Mutating a nanobody against YceI

The target was the polyisoprenoid-binding protein YceI: MAGREGTYELGPENGRLLVRTGRSGLGRRAGHDLVIEATRWNAVAEVREPVEESSVEVTVDVDGLEVREGTGGVKPLTDGDRAEIKENLRKVLDVRRHPAITFASGRVAGDAIEGDLTIMGRVKPVRVRAELEGDRVRGGATVTQSRWGIKPYSAFFGALRLADDVEVEFDIRLPA

The starting nanobody, numbered sequentially along its chain, was: EVQLVESGGGLVQAGGSLRLSCVASGIDISSNFMAWYRQPPGNERDWVATILRISSVYADSVKGRFTVSRDNAKNTLYLQMNSLEPEDTATYYCWDLNNEIWGQGTLVTVSS

Predicted complex (target, then binder):
Amino acid sequence: MAGREGTYELGPENGRLLVRTGRSGLGRRAGHDLVIEATRWNAVAEVREPVEESSVEVTVDVDGLEVREGTGGVKPLTDGDRAEIKENLRKVLDVRRHPAITFASGRVAGDAIEGDLTIMGRVKPVRVRAELEGDRVRGGATVTQSRWGIKPYSAFFGALRLADDVEVEFDIRLPA
Amino acid sequence: EVQLVESGGGLVQAGGSLRLSCVASGIDISSNFMAWYRQPPGNERDWVATILRISSVYADSVKGRFTVSRDNAKNTLYLQMNSLEPEDTATYYCWDLNNEIWGQGTLVTVSS
């Protein structure tokens, strides 16, 4: 913390922002755990001492979400499968009207960041854990999709059905 | 009574500018996330811009031409629209994301 105070503008060149999904429902043995990467995002972070004076705002472009190969399932995802999943995410998240997902911190206490996550124009509180170690910020959050009215994704005759809870993970290096 | 009231719409030639206002009453919007949407004639309501606490986010179609801002002393949200195009013709609405309240709308018509 000391010696790292300042304003940082961060994006994919500084690290990774991932969403991990699980499987649920009747077809869960046949489906996959997915890793979805946000490939277009920007954050403005104010790192202060004491840490409680710090803040962060993040914007993620929904059309920048890309499906990466996950684990599980009876066969690997094809390029066609990944494209279909992305197209369904665009429909479910209503990308035309709500192309951006945003987070704005409110209260910072130790390694906990409480703030407001906006998806599909709906603002709900979430708790994020973030640990700064040297120049690295690592952490994550659990996001329960139904709180924003999101129907968990289901495709391929029910072979792929995502759990309501998704895990956000990030690993970001602050620039010098 | 809680209200958001938009104003400043009208007829403008392409290339022109307008500033829209959204005045809030019955609620304090100074700390809220606020947004502008627009509904072109015969179409669905499209997102235009959102103002957060320290940053603002814009639809690609309006980036560099539109600026969202607020005046907390007047409890008012603004949308400065420059370099207007006929495709910007729409009814513009403000939206309080925190309270989930729509304004009543103000019509903007951009002629060629």

All structures and binding effects described here were predicted by computation, and none was measured in an experiment.

The first mutant carried Ser55His in the binder's CDR2. The serine had made backbone and side-chain hydrogen bonds to the target's Glu57. By the score, the mutant was inferior to the starting nanobody, which remained the working design. The histidine's contacts could not be modelled reliably, but its ring may have been too bulky to bond where the small hydroxyl had.

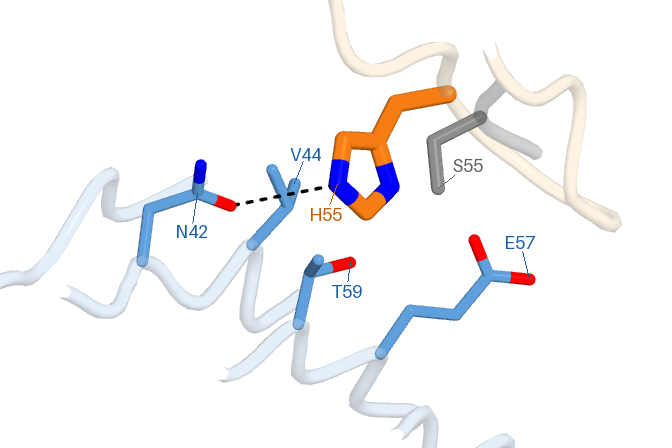
Ser55His is shown with the old side chain in gray, the new one in orange, and target residues Asn42, Val44, Glu57 and Thr59 in blue. These views use one predicted model apiece and draw its polar contacts as dashes; the discussion ignores those that don't recur across predictions.

Arg53Ser changed a CDR2 residue that had made a backbone hydrogen bond to the target's Glu57 and also bonded to the backbone of its Ser105. This mutant scored as inferior, and its placement on the target was uncertain. Serine probably lacked the length to reach across to Ser105.

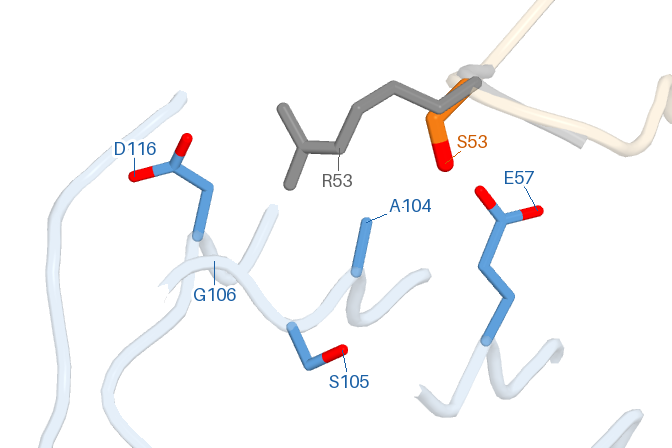
Arg53Ser is overlaid on the working design near target residues Glu57, Ser105 and Asp116.

Next came Leu52Phe, at a CDR2 leucine that had rested against the target's Glu57 and Thr102. The score rated it inferior to the working design. No dependable complex emerged, though a rigid aromatic ring may have fitted poorly into space suited to leucine, even with both residues being hydrophobic.

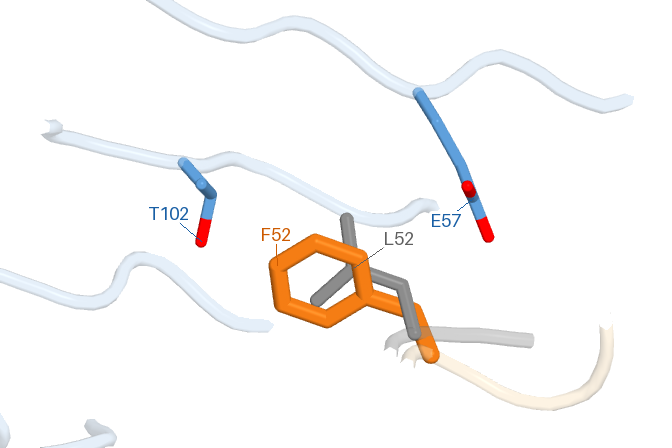
Leu52Phe is overlaid on the working design beside target residues Glu57 and Thr102.

In CDR3, Leu97Lys replaced a leucine that had lain against the target's Val123. The result was inferior by the score. The lysine's contacts were unresolved, but putting a charged group beside valine plausibly spoiled a nonpolar contact.

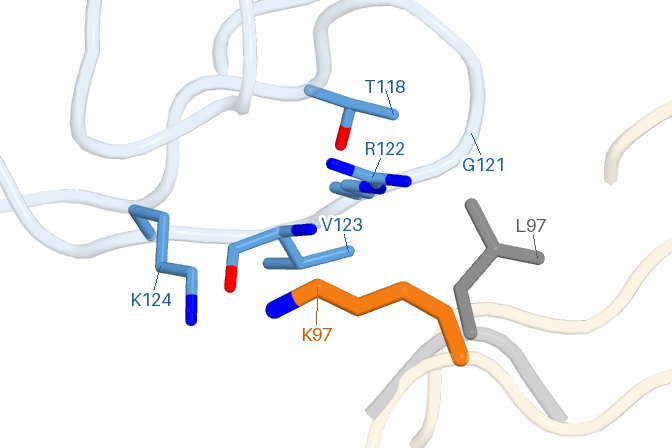
Leu97Lys is superimposed on the working design near target residues Thr118, Arg122, Val123 and Lys124.

Ile54Gln and Ser55Thr were made together in CDR2. The isoleucine had touched the target's Val44 and Glu57, and both old residues had hydrogen-bonded to that glutamate. The pair scored as inferior and gave no trustworthy binding geometry. Loss of the isoleucine's packing was one possible cause, but the effects of the two mutations could not be separated.

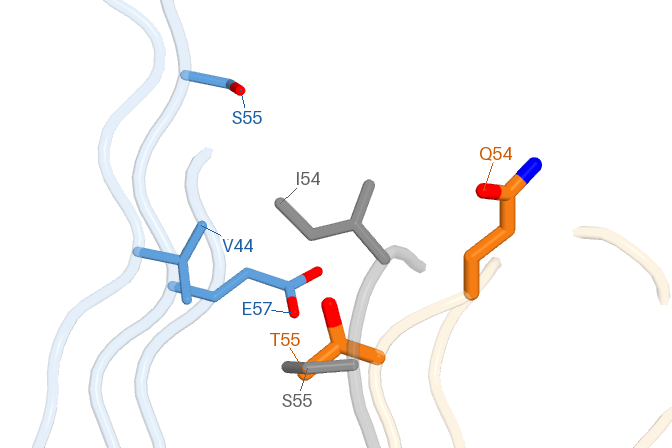
Ile54Gln and Ser55Thr are overlaid on the working design with target residues Val44, Ser55 and Glu57.

Ser55Asn put an amide in place of the binder hydroxyl that had bonded to the target's Glu57. By the score it was inferior, and where the asparagine would sit was unclear. Polarity alone apparently did not suffice here, perhaps because the longer side chain held its hydrogen-bond donor in a different place.

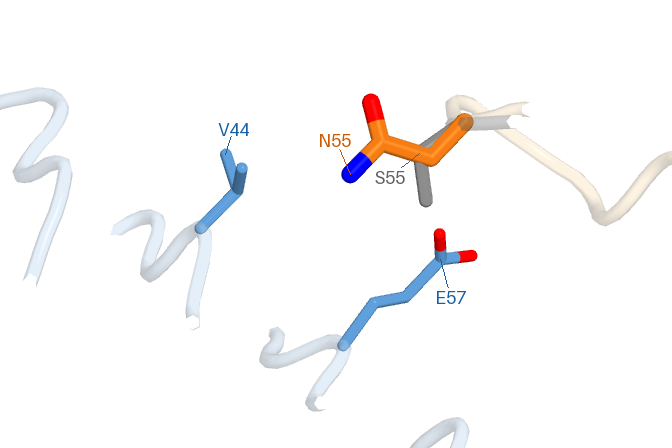
Ser55Asn is superimposed on the working design beside target residues Val44 and Glu57.

Another mutant combined Ser55Gly in CDR2 with Leu97Phe in CDR3, changing the residues that had bonded to the target's Glu57 and touched its Val123, respectively. It proved inferior by the score, with no reliable picture of the interface. Glycine removed a hydroxyl and probably loosened the loop, while phenylalanine added bulk. Either could have been responsible.

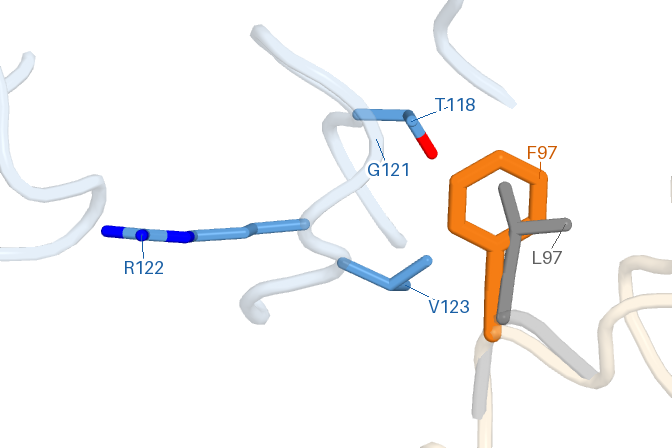
Leu97Phe is overlaid on the working design near target residues Thr118, Gly121, Arg122 and Val123.

Ile54Arg replaced the CDR2 isoleucine that had leaned on the target's Val44 and Glu57 and made a backbone hydrogen bond to the latter. This mutant was superior by the score and became the working design. The arginine gave up the Val44 contact but kept the packing and backbone bond with Glu57. It also formed a salt bridge with the target's Glu46, and both touched and hydrogen-bonded to the target's Ser55. In the binder's framework, Tyr37 gained a hydrogen bond to the backbone of the target's Arg97 and stopped packing against the target's His98. A long, positive side chain likely suited this acidic, polar patch better than a short hydrocarbon did.

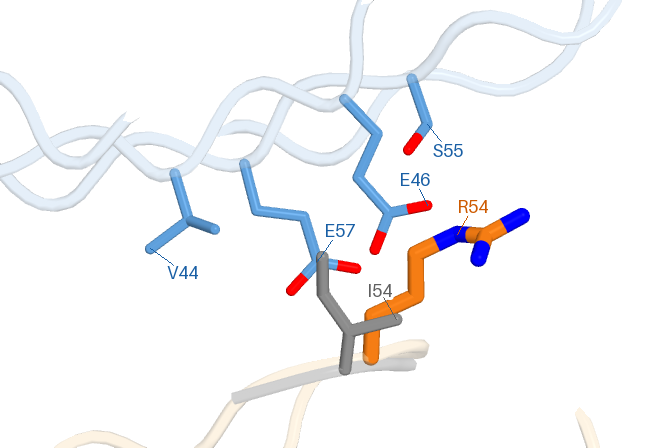
Ile54Arg is shown among target residues Val44, Glu46, Ser55 and Glu57.

With Arg54 carried forward, Leu52Asp changed the CDR2 leucine lying against the target's Glu57 and Thr102. The score placed it as far inferior to the working design. Although the complex could not be predicted with confidence, aspartate probably sacrificed nonpolar packing and brought a negative charge close to that of Glu57.

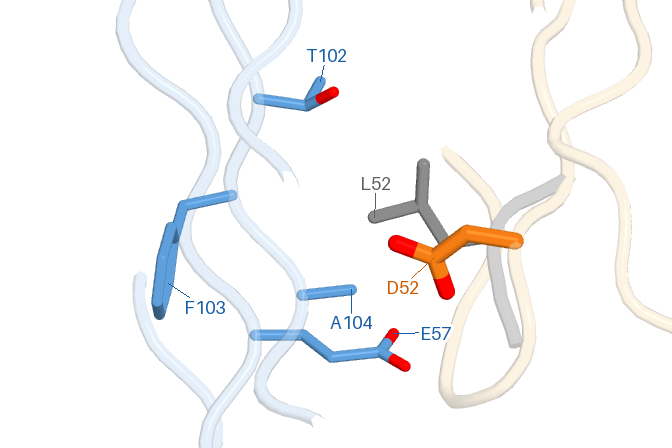
Leu52Asp is overlaid on the working design with target residues Glu57, Thr102, Phe103 and Ala104.

Leu97Pro altered the CDR3 leucine, which in the working design now touched the target's Thr118, Gly121 and Val123. This mutant was far inferior by the score, and its contacts remained uncertain. Proline restricts the backbone and has little reach, so it may have both bent the loop and left that patch uncovered.

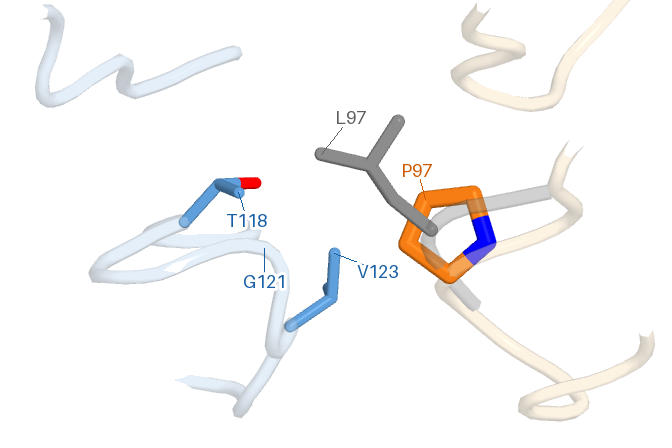
Leu97Pro is shown beside target residues Thr118, Gly121 and Val123.

Val57Leu in CDR2 was paired with Glu100Tyr in CDR3. The valine had sat against the target's Thr59, and the glutamate had formed a salt bridge with the target's Arg122. Together the mutations scored as far inferior, and no convincing arrangement on the target was found. Tyrosine could not keep the charge pairing, and leucine may have crowded Thr59, but neither mutation was tested alone.

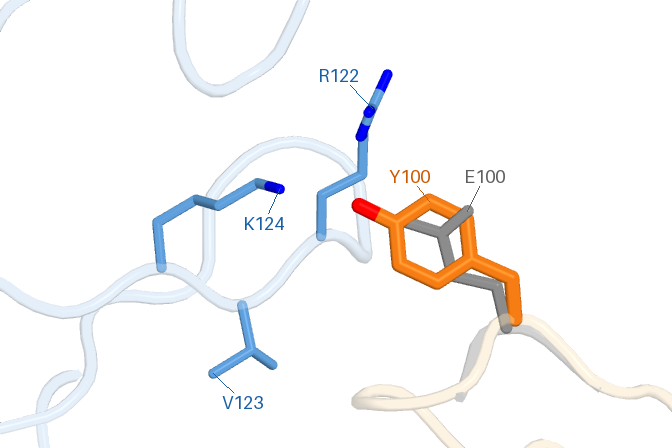
Glu100Tyr is superimposed on the working design near target residues Arg122, Val123 and Lys124.

Leu97Asp put an acid where the binder's leucine had covered the target's Thr118, Gly121 and Val123. By the score, it was inferior by a wide margin. Its contacts could not be assigned. Since lysine had also lost ground here, the site seemed to favor nonpolar packing over either charge, despite the target's neighboring Arg122.

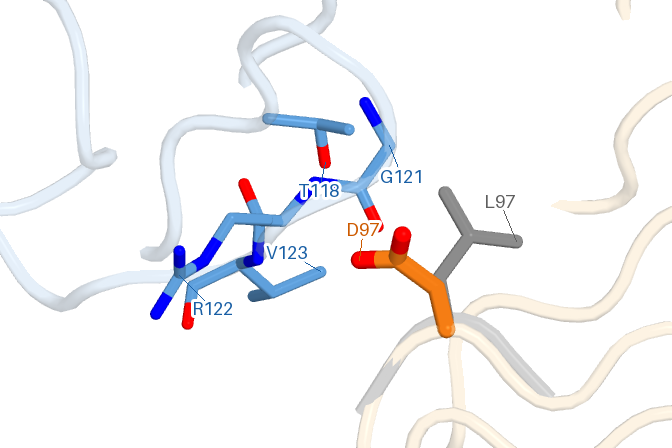
Leu97Asp is overlaid on the working design with target residues Thr118, Gly121, Arg122 and Val123.

Phe33Tyr in CDR1 came with Arg54Tyr in CDR2. The phenylalanine had packed against the target's Ala104, Asp116 and Val123, while the arginine had engaged the target's Glu46, Ser55 and Glu57. The double mutant was far inferior by the score and could not be placed reliably. An added hydroxyl at position 33 may have been hard to accommodate, or the loss of arginine's charge and flexibility may have mattered more.

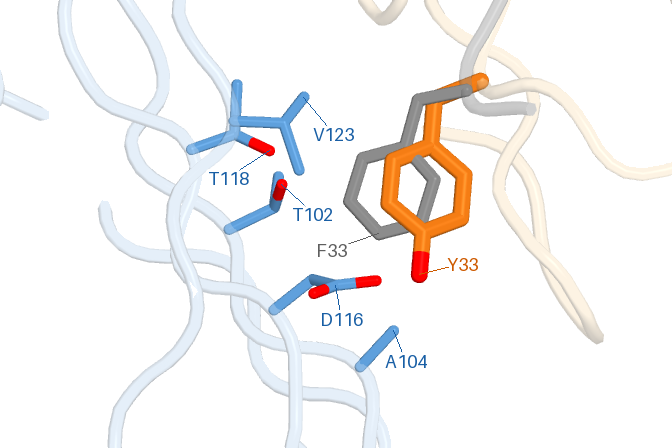
Phe33Tyr is shown among target residues Thr102, Ala104, Asp116, Thr118 and Val123.

Ser55Thr in CDR2 was then combined with Asn98His in CDR3. The serine had hydrogen-bonded to the target's Glu57, and the asparagine had only grazed the target's Val123. The score rated this mutant far superior, and both mutations joined Arg54 in the working design. Thr55 kept the backbone and side-chain bonds to Glu57 and added packing against the target's Val44. The binder's new His98 hydrogen-bonded to the target's Asp116 and settled against Val123. Threonine offers a methyl group while retaining a hydroxyl, and histidine offers a ring that can both pack and bond, so each plausibly contributed. Neither was isolated, however, and Ser55Thr had earlier been part of an inferior mutant with Ile54Gln.

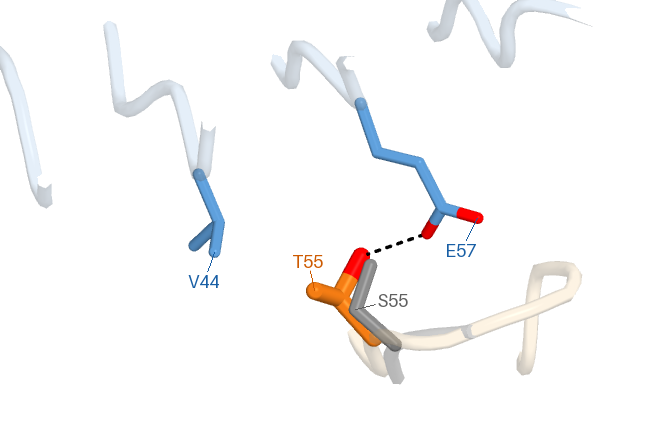
Ser55Thr is shown beside target residues Val44 and Glu57.

Arg54Asn shortened the CDR2 arginine. In this working design it had hydrogen-bonded to the target's Ser55 and kept its packing and backbone bond with Glu57, though the salt bridge to the target's Glu46 no longer appeared. The mutant came out far inferior by the score, without a well-defined complex. Asparagine was probably too short to reproduce the arginine's contacts, and it offered no positive charge to the acidic surroundings.

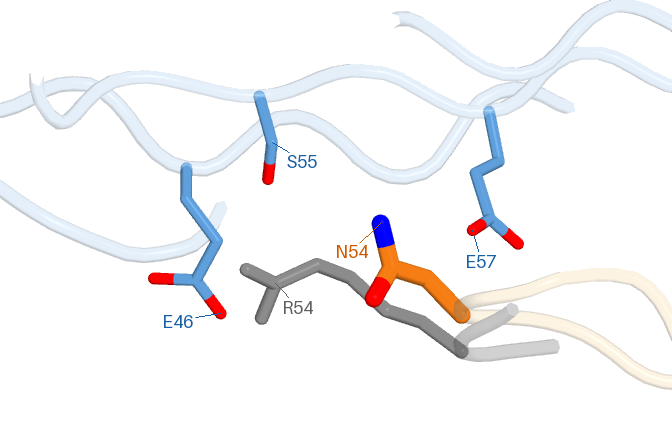
Arg54Asn is overlaid on the working design near target residues Glu46, Ser55 and Glu57.

The best design overall carried Ile54Arg, Ser55Thr and Asn98His. It was far superior to the starting nanobody by the score, and its interface was predicted with confidence. Its sequence was: EVQLVESGGGLVQAGGSLRLSCVASGIDISSNFMAWYRQPPGNERDWVATILRRTSVYADSVKGRFTVSRDNAKNTLYLQMNSLEPEDTATYYCWDLHNEIWGQGTLVTVSS

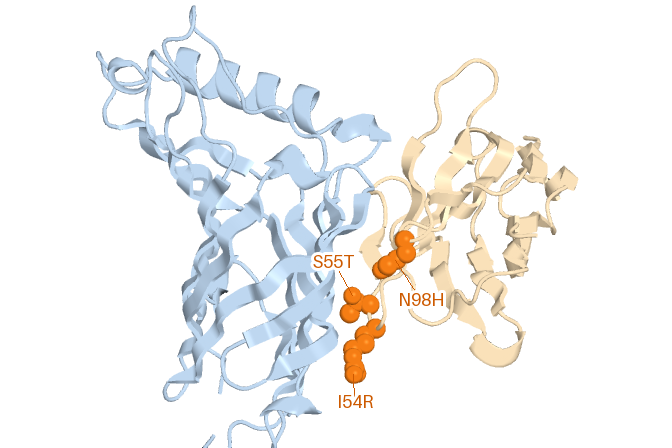
The whole final complex is shown with the target in pale blue, the binder in pale orange, and the side chains that differ from the start as orange spheres.

Taken together, the predictions favored a binder whose CDR2 lay along the target strand bearing Glu57, held by backbone hydrogen bonds from binder positions 53, 54 and 55. They favored leucine at 52, against the target's Glu57 and Thr102, and long, positive side chains at 53 and 54. In the final complex, Arg53 formed a salt bridge with the target's Asp116, and Arg54 bonded to the target's Ser55. Binder position 55 did best with a small hydroxyl-bearing residue. In CDR3, the preferred residues were leucine at 97 and, in combination with Thr55, histidine at 98, both against the target's Val123.

Around these positions, the favored design retained Phe33 against the target's Ala104 and Asp116, and Val57 against its Thr59. Binder framework residues Tyr37, Glu44 and Trp47 met the target's His98, Arg97 and Pro99, respectively, but were never varied. The predictions argued against phenylalanine or aspartate at binder position 52, short polar replacements for either arginine, histidine or asparagine at 55, and a charge or proline at 97. The other disfavored mutations were seen only in pairs, so their individual effects on predicted binding remained open.